Interviewer: The target is a thioesterase from Gammaproteobacteria, possibly a single domain of it: MRITAADAGEETLTIVMPLKPEFERQAGTGQFHGGPIAALIDTAGCFALIMLQGHGVPTVNFRTDYLRPAVNTSLTAIAKVRRVGRLVGVVDVDVFDDDTRLVAVGRGTFGSQGD

The starting binder is an antibody Fv, numbered sequentially along each chain: VH: QVQLVQSGAEVKKPGSSVKVSCKASGGTSGHSSTSWVRQAPGQGLEWMGWILPMLGATNYAQKFQGRVIITADESSNTAYMELNSLKSEDTAVYYCAKHYFDLGFSFGSGSGRDELIWGQGTMVTVSS VL: DIVLTQTPLSLPVSLGDQASISCRSSQSVEELFGEKRFHWYLQKPGQSPKLLIYKVSNRDSGVPDRFSGSGSGTDFTLKISRVEAEDLGVYFCSQISRGVIWTFGAGTKLELK

Predicted structure:
Amino acid sequence: MRITAADAGEETLTIVMPLKPEFERQAGTGQFHGGPIAALIDTAGCFALIMLQGHGVPTVNFRTDYLRPAVNTSLTAIAKVRRVGRLVGVVDVDVFDDDTRLVAVGRGTFGSQGD
Amino acid sequence: QVQLVQSGAEVKKPGSSVKVSCKASGGTSGHSSTSWVRQAPGQGLEWMGWILPMLGATNYAQKFQGRVIITADESSNTAYMELNSLKSEDTAVYYCAKHYFDLGFSFGSGSGRDELIWGQGTMVTVSS
Amino acid sequence: DIVLTQTPLSLPVSLGDQASISCRSSQSVEELFGEKRFHWYLQKPGQSPKLLIYKVSNRDSGVPDRFSGSGSGTDFTLKISRVEAEDLGVYFCSQISRGVIWTFGAGTKLELK
Repeated sequence: MRITAADAGEETLTIVMPLKPEFERQAGTGQFHGGPIAALIDTAGCFALIMLQGHGVPTVNFRTDYLRPAVNTSLTAIAKVRRVGRLVGVVDVDVFDDDTRLVAVGRGTFGSQGD
Repeated sequence: QVQLVQSGAEVKKPGSSVKVSCKASGGTSGHSSTSWVRQAPGQGLEWMGWILPMLGATNYAQKFQGRVIITADESSNTAYMELNSLKSEDTAVYYCAKHYFDLGFSFGSGSGRDELIWGQGTMVTVSS
Repeated sequence: DIVLTQTPLSLPVSLGDQASISCRSSQSVEELFGEKRFHWYLQKPGQSPKLLIYKVSNRDSGVPDRFSGSGSGTDFTLKISRVEAEDLGVYFCSQISRGVIWTFGAGTKLELK
């Protein structure tokens, strides 16, 4: 995963994740497994909040909706911070393939407690 | 124990530029941001901006937008602050200050402290 | 833009005196994990600033219990119950806002009468 943009003013962060053999649903298919996509969403949400707060925050939960297969492509995740509150932060993440098709969406909630 | 060592004092003419370095030693692991803060003689502290190399991100104080460039060279653990178009009112001691943090995954870690670890300061004098 | 206003700017004291330094924020100070990101630093002559009190009221390691911090909303206070010679210097309040933007007060010089 490589961070390609971080904009504190817009409260957005962009990560690119290339396809690797360990991310494939099945060896040789070129298709991303759901697990790596979910990890990308969680990571993008966390880093967007680190950009705004200057501290790491634990994930409380996140939701991932898989909308299209991601085949023979890199993935671009764009995180948008929805709220940074007293106790929680909420970040929306959109995941695109190289043809700019939306392949997944997610929302992460990141907590005020470090347990 | 982290130590920050800054480059030596400089005397500059108005309209020129200065580039101050800040090298970290004794604590090279972990994630950190580096801020630059200046202090004019007899005056308070003024935050100029920071670099967060982990994210490839900088943030500059509005007053310094367009005049300050903060960079980092991770291979040498050195951050730099360049201030352009110098004026006499830019005469100050320039401090680098590092904030170390974790990613928030440790057991028992609360919110991190907002502690800055400061360099010794670099005097920059701007005079004709 | 958040502004921190310290009063007084100069505080002449005798050793053993009680001292009180006020800092007012133009806006509510940001919270992280339910705690306000408001801090006090001491800068002794010829030295870099050093953390004294973090998150309003917590003393940094090695800071004597004669130092106490308090406050809520936009008004914050640092008190020294009995001033000692090692306490002389300039005290700065500070806060961190969203985007990790640091703001400092103008400073209060604690000096002998």

What does its site look like?

Designer: A target helix presents hydrophobic F47, I50, M51 and L52, then Q53 and a loop containing H55. Charged E11 and R86 offer salt bridges. Binder residues carry VH or VL, and unlabelled residues are the target's. All structures and outcomes here are computed predictions, untested by experiment.

Interviewer: Evaluate VH S109G + VH E115R + VL E31D. Only VL E31 has a steady contact, a salt bridge to R86.

Designer: A much worse predicted binder, with no reliable placement on the target. The shorter aspartate may struggle to reach R86, though either VH mutation could contribute. The start remains the parent sequence, our running best.

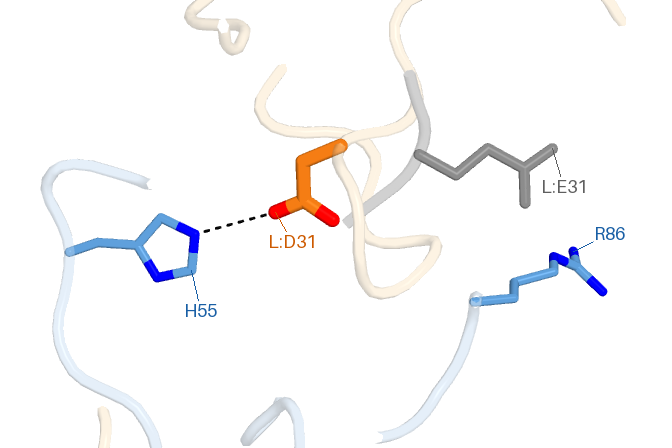
VL E31D near target H55 and R86, with the old side chain gray, the new one orange and target residues blue. Dashes in these pictures mark polar contacts in a single prediction; the discussion ignores those that don't recur across predictions.

Interviewer: Is VH L55H + VH F105L + VH R113T worth pursuing? VH L55 nestles among I3, L13, F47, I50 and M51, VH F105 meets C46, and VH R113 grazes H55.

Designer: No, predicted binding is far worse, and the new contacts are uncertain. Polar histidine plausibly suits that hydrophobic patch less well than leucine, since burying it costs hydrogen bonds to water.

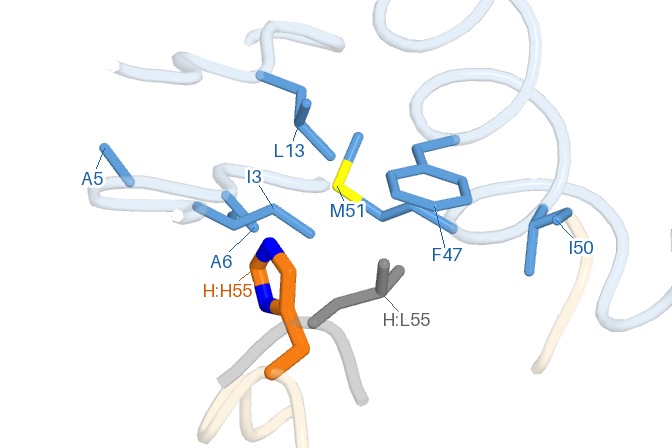
VH L55H overlaid on the parent's pose, near target I3, L13 and F47.

Interviewer: Should I prioritize VH L55F + VH A57W + VH S106D? Beside that same leucine, VH A57 brushes A6, while VH S106 has no steady partner.

Designer: No, expected binding falls sharply, without a convincing arrangement. Both aromatic replacements are hydrophobic, so the trouble may be their bulk in CDR-H2.

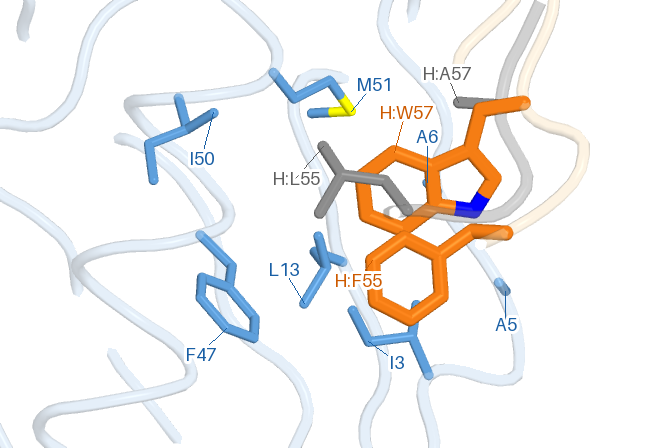
VH L55F + VH A57W overlaid on the parent's pose, near target A6, F47 and M51.

Interviewer: Verdict on VH S106G + VL E31D + VL K36I? Only the glutamate engages the target, through R86.

Designer: Strongly detrimental in the prediction, leaving the complex ill-defined. Two mutants containing VL E31D now fare badly, which suggests that side-chain length matters there, although neither isolates it.

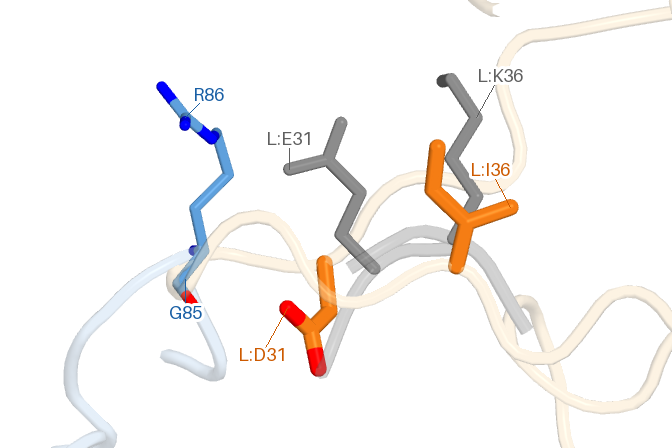
VL E31D + VL K36I overlaid on the parent's pose, near target G85 and R86.

Interviewer: Would VH N59D + VH F105M + VL G34R help or hurt? VH N59 has no lasting contact, VH F105 rests against C46, and VL G34 shares a backbone hydrogen bond with R86.

Designer: It is predicted to hurt badly, and no clear binding mode emerges. An arginine beside R86 could repel it, and losing the CDR-H3 aromatic ring may also cost something.

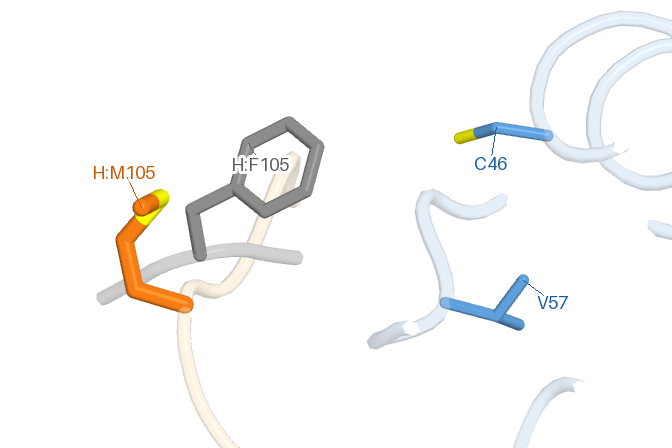
VH F105M overlaid on the parent's pose, near target C46 and V57.

Interviewer: Take VH F101Y + VL R98D + VL G99R. VH F101 contacts I50. VL R98 pairs with E11 and lies against L52 and V84, while VL G99 bonds backbone to backbone with L52. Is the effect positive, negative or null?

Designer: Strongly negative for predicted affinity, with the interface unresolved. Aspartate would face E11 with a like charge, and arginine may not fit where glycine approaches the helix.

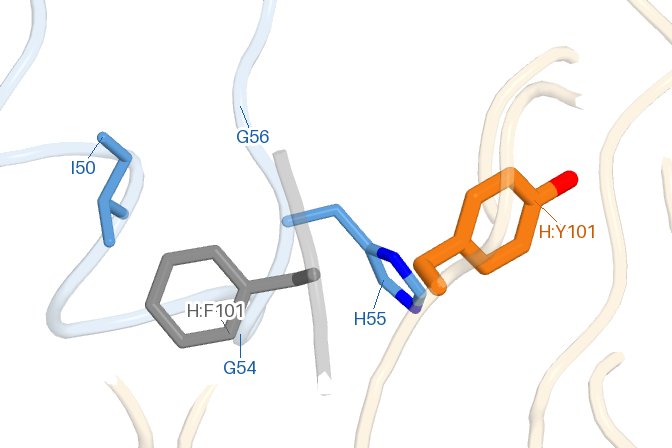
VH F101Y overlaid on the parent's pose, near target I50, G54 and H55.

Interviewer: How do you rate VL E31A + VL F33R + VL R98S? It replaces the partners of R86 and E11, along with a ring touching V57, G111 and S112.

Designer: A far worse binder by prediction, with no dependable orientation. Removing both salt bridges and putting charge in place of an aromatic contact could each contribute.

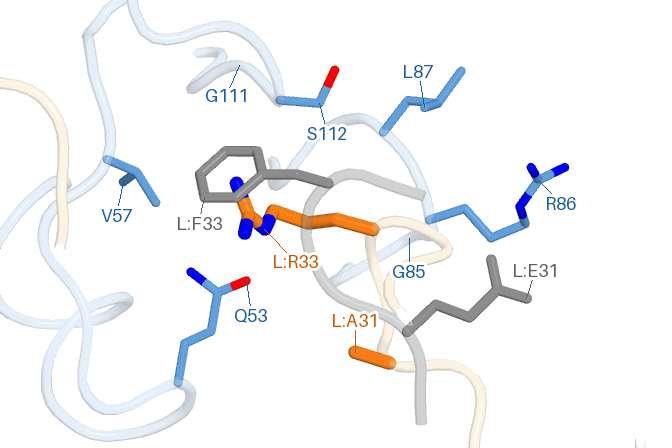
VL F33R + VL E31A overlaid on the parent's pose, near target V57, R86 and S112.

Interviewer: Is VH S33F + VH M54F + VH S106G worth pursuing? Neither serine holds the target, and VH M54 leans on F47.

Designer: Yes, it is predicted to bind far better and becomes the parent sequence. VH F33 settles against I50 and G54, VH F54 keeps the F47 contact, and VH G106 skims P58. VH W50 and VH N59 now reach A8, and VH A57 meets M51. Meanwhile VH L55 loses M51, VH H99 loses H55, and VL G34 loses its bond to R86. Covering more of the hydrophobic helix is a plausible reason, but no single mutation can take the credit.

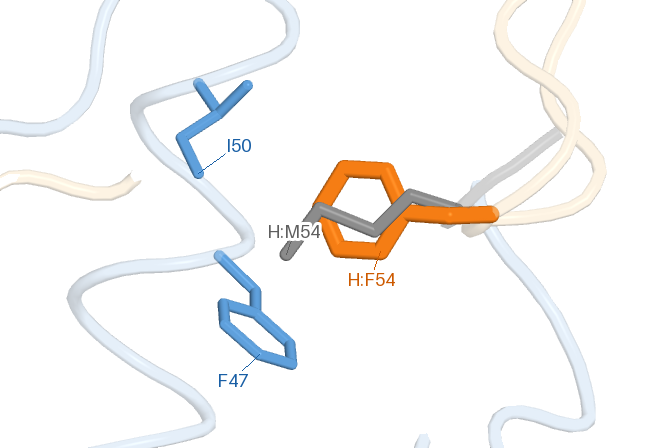
VH M54F beside target F47 and I50.

Interviewer: Does VH A57Y + VL G34R + VL R98K deserve priority? VH A57 sits against M51, VL G34 now just brushes S112 and G114, and VL R98 pairs with E11 and touches V84.

Designer: No, computed binding drops steeply, and the placement is unreliable. Tyrosine may crowd M51, and arginine again brings positive charge near R86. Lysine keeps its position's charge but may not reproduce arginine's geometry.

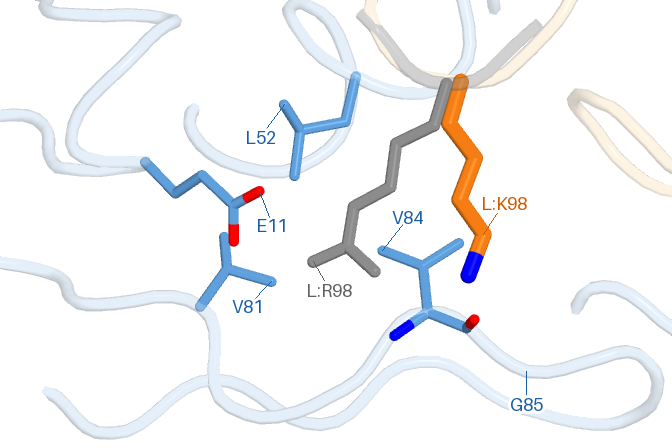
VL R98K overlaid on the parent's pose, near target E11, L52 and V84.

Interviewer: Would VH L55D + VL R37K + VL G99E help or hurt? VH L55 touches I3, L13 and F47. VL R37 and VL G99 hydrogen-bond to the backbones of Q53 and L52, respectively.

Designer: Hurt, greatly, according to the prediction, which yields no trustworthy contacts. Burying aspartate among hydrophobic residues is probably costly, and the VL mutations may disturb both bonds at the helix's end.

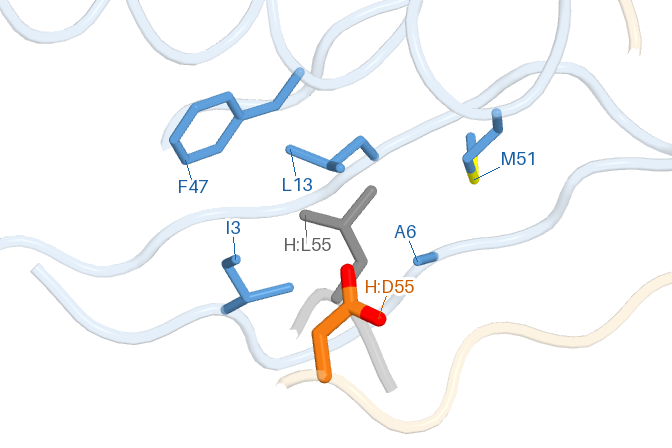
VH L55D overlaid on the parent's pose, near target I3, L13 and F47.

Interviewer: In VH T28S + VH F107P + VH E115R, none of the old residues steadily touches the target. Is the effect positive, negative or null?

Designer: Positive for modelled affinity, so this becomes the parent sequence. The new residues make no steady contact either. VL L32 gains V84, G85 and a backbone hydrogen bond to Q53. It and VL F33 leave H55, and VL F33 loses a backbone bond with S112. A change in CDR-H3 shape is conceivable, but the contacts don't explain the gain.

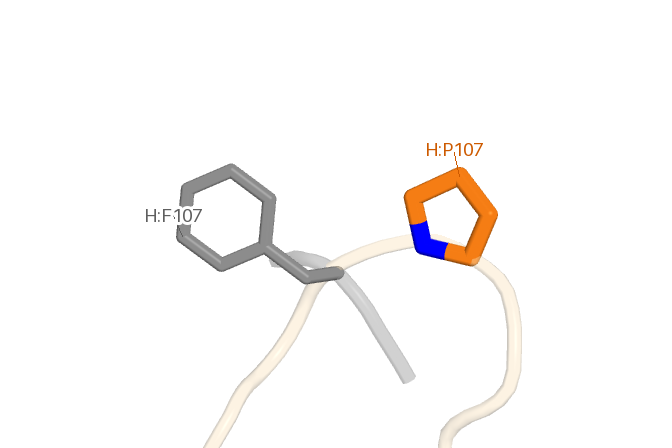
VH F107P, with the previous binder overlaid on the new pose and no target residue close enough to draw.

Interviewer: Evaluate VH L55Y + VL R37L + VL R98D. The leucine still meets I3, L13 and F47, VL R37 bonds to Q53, and VL R98 engages E11 and L52.

Designer: A much worse predicted binder, lacking a settled position. Leucine's side chain cannot hydrogen-bond to Q53, aspartate should repel E11, and tyrosine may be too large for the hydrophobic patch.

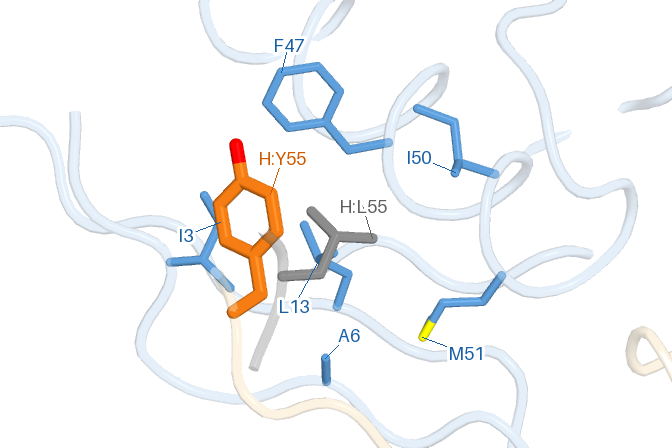
VH L55Y overlaid on the parent's pose, near target I3, L13 and F47.

Interviewer: Is VH G56Q + VH A57L + VH G110R worth following up? The glycines lightly touch A6 and H55, respectively, and the alanine contacts M51.

Designer: No, it is expected to bind far worse, though it still docks. VH L57 contacts A6 and M51, while VH Q56 grazes I3 and VH R110 grazes S112. However, VH L55 loses L13, VH N59 loses A8, and VL L32 loses G85. The added bulk may displace neighbours, so a local contact can be gained while the whole fit suffers.

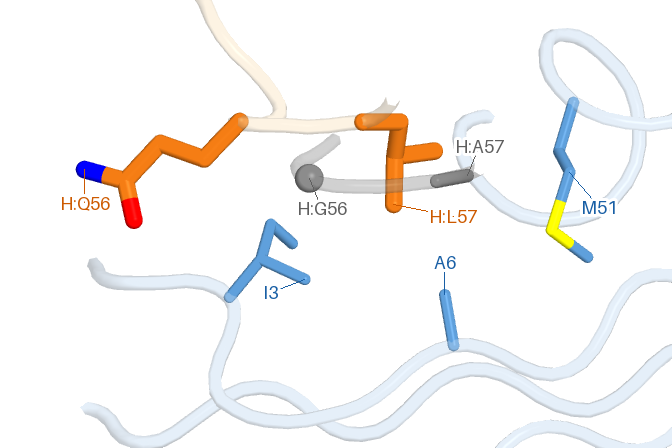
VH A57L + VH G56Q beside target I3, A6 and M51.

Interviewer: Should I prioritize VH P107F + VL G34D + VL W102Y? Only VL G34 has a steady contact, once again a backbone hydrogen bond with R86.

Designer: Yes, predicted binding rises, and this becomes the parent sequence. VL D34 keeps that bond and adds a salt bridge to R86. The restored VH F107 only skims P58, and VL Y102 has no steady partner. Elsewhere VH W50 gains M51, VH H99 bonds to G54's backbone, VL F33's backbone bonds to S112, and VH F105 loses P58. Charge pairing is an appealing explanation, consistent with both poor VL G34R mutants, but it isn't isolated.

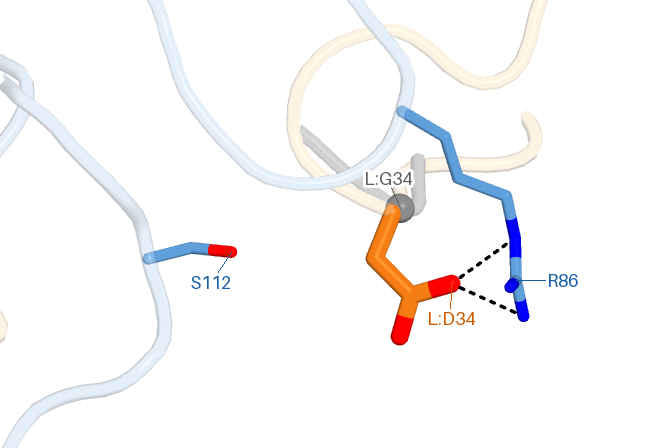
VL G34D beside target R86 and S112.

Interviewer: Verdict on VH A57V + VH Y100D + VH F107P? VH A57 rests on M51, VH Y100 has no steady contact, and VH F107 brushes P58.

Designer: Highly detrimental to predicted binding, with no credible docking. The proline appears in an earlier improvement, so suspicion falls on the others. Branched valine may crowd M51, or aspartate may unsettle CDR-H3.

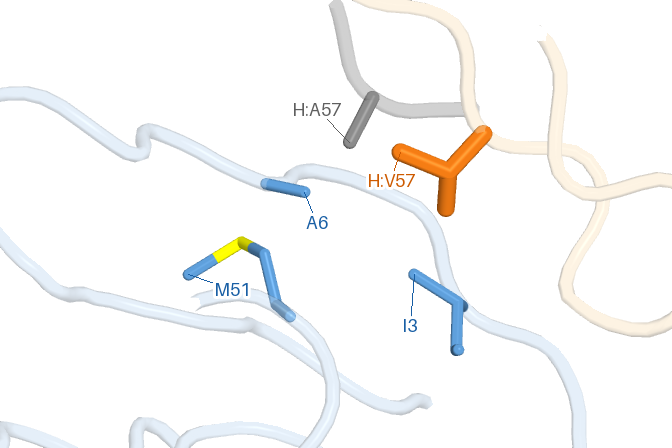
VH A57V beside target I3, A6 and M51.

Interviewer: Which design comes out best?

Designer: The one carrying VH T28S + VH S33F + VH M54F + VH S106G + VH E115R + VL G34D + VL W102Y. It is predicted to bind far better than the start, with a confidently modelled interface. Its sequence is: VH: QVQLVQSGAEVKKPGSSVKVSCKASGGSSGHSFTSWVRQAPGQGLEWMGWILPFLGATNYAQKFQGRVIITADESSNTAYMELNSLKSEDTAVYYCAKHYFDLGFGFGSGSGRDRLIWGQGTMVTVSS VL: DIVLTQTPLSLPVSLGDQASISCRSSQSVEELFDEKRFHWYLQKPGQSPKLLIYKVSNRDSGVPDRFSGSGSGTDFTLKISRVEAEDLGVYFCSQISRGVIYTFGAGTKLELK

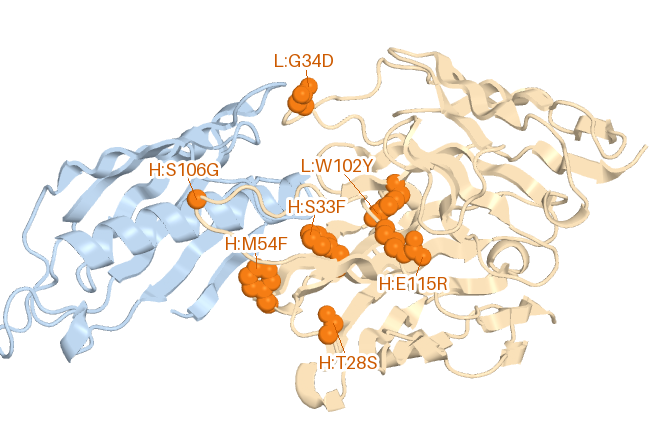
The final complex, with the target pale blue, the binder pale orange and side chains differing from the start as orange spheres.

Interviewer: So what does this target want from a binder?

Designer: The predictions favor aromatic cover for the hydrophobic helix, from VH F33, VH W50, VH F54 and VH F101, with leucine at VH 55 and a small alanine at VH 57. They favor hydrophobic VL L32 and VL F33 near V84, acidic VL E31 and VL D34 at R86, and basic VL R98 opposite E11. VL R37, VL G99 and VL V100 secure the helix's end through hydrogen bonds to its backbone.

They argue against polar or aromatic replacements at VH 55, extra bulk at VH 57, arginine at VL 34, shortening VL E31, and replacing VL R37, VL R98 or VL G99. Every mutant combines several mutations, so each of these preferences remains an inference.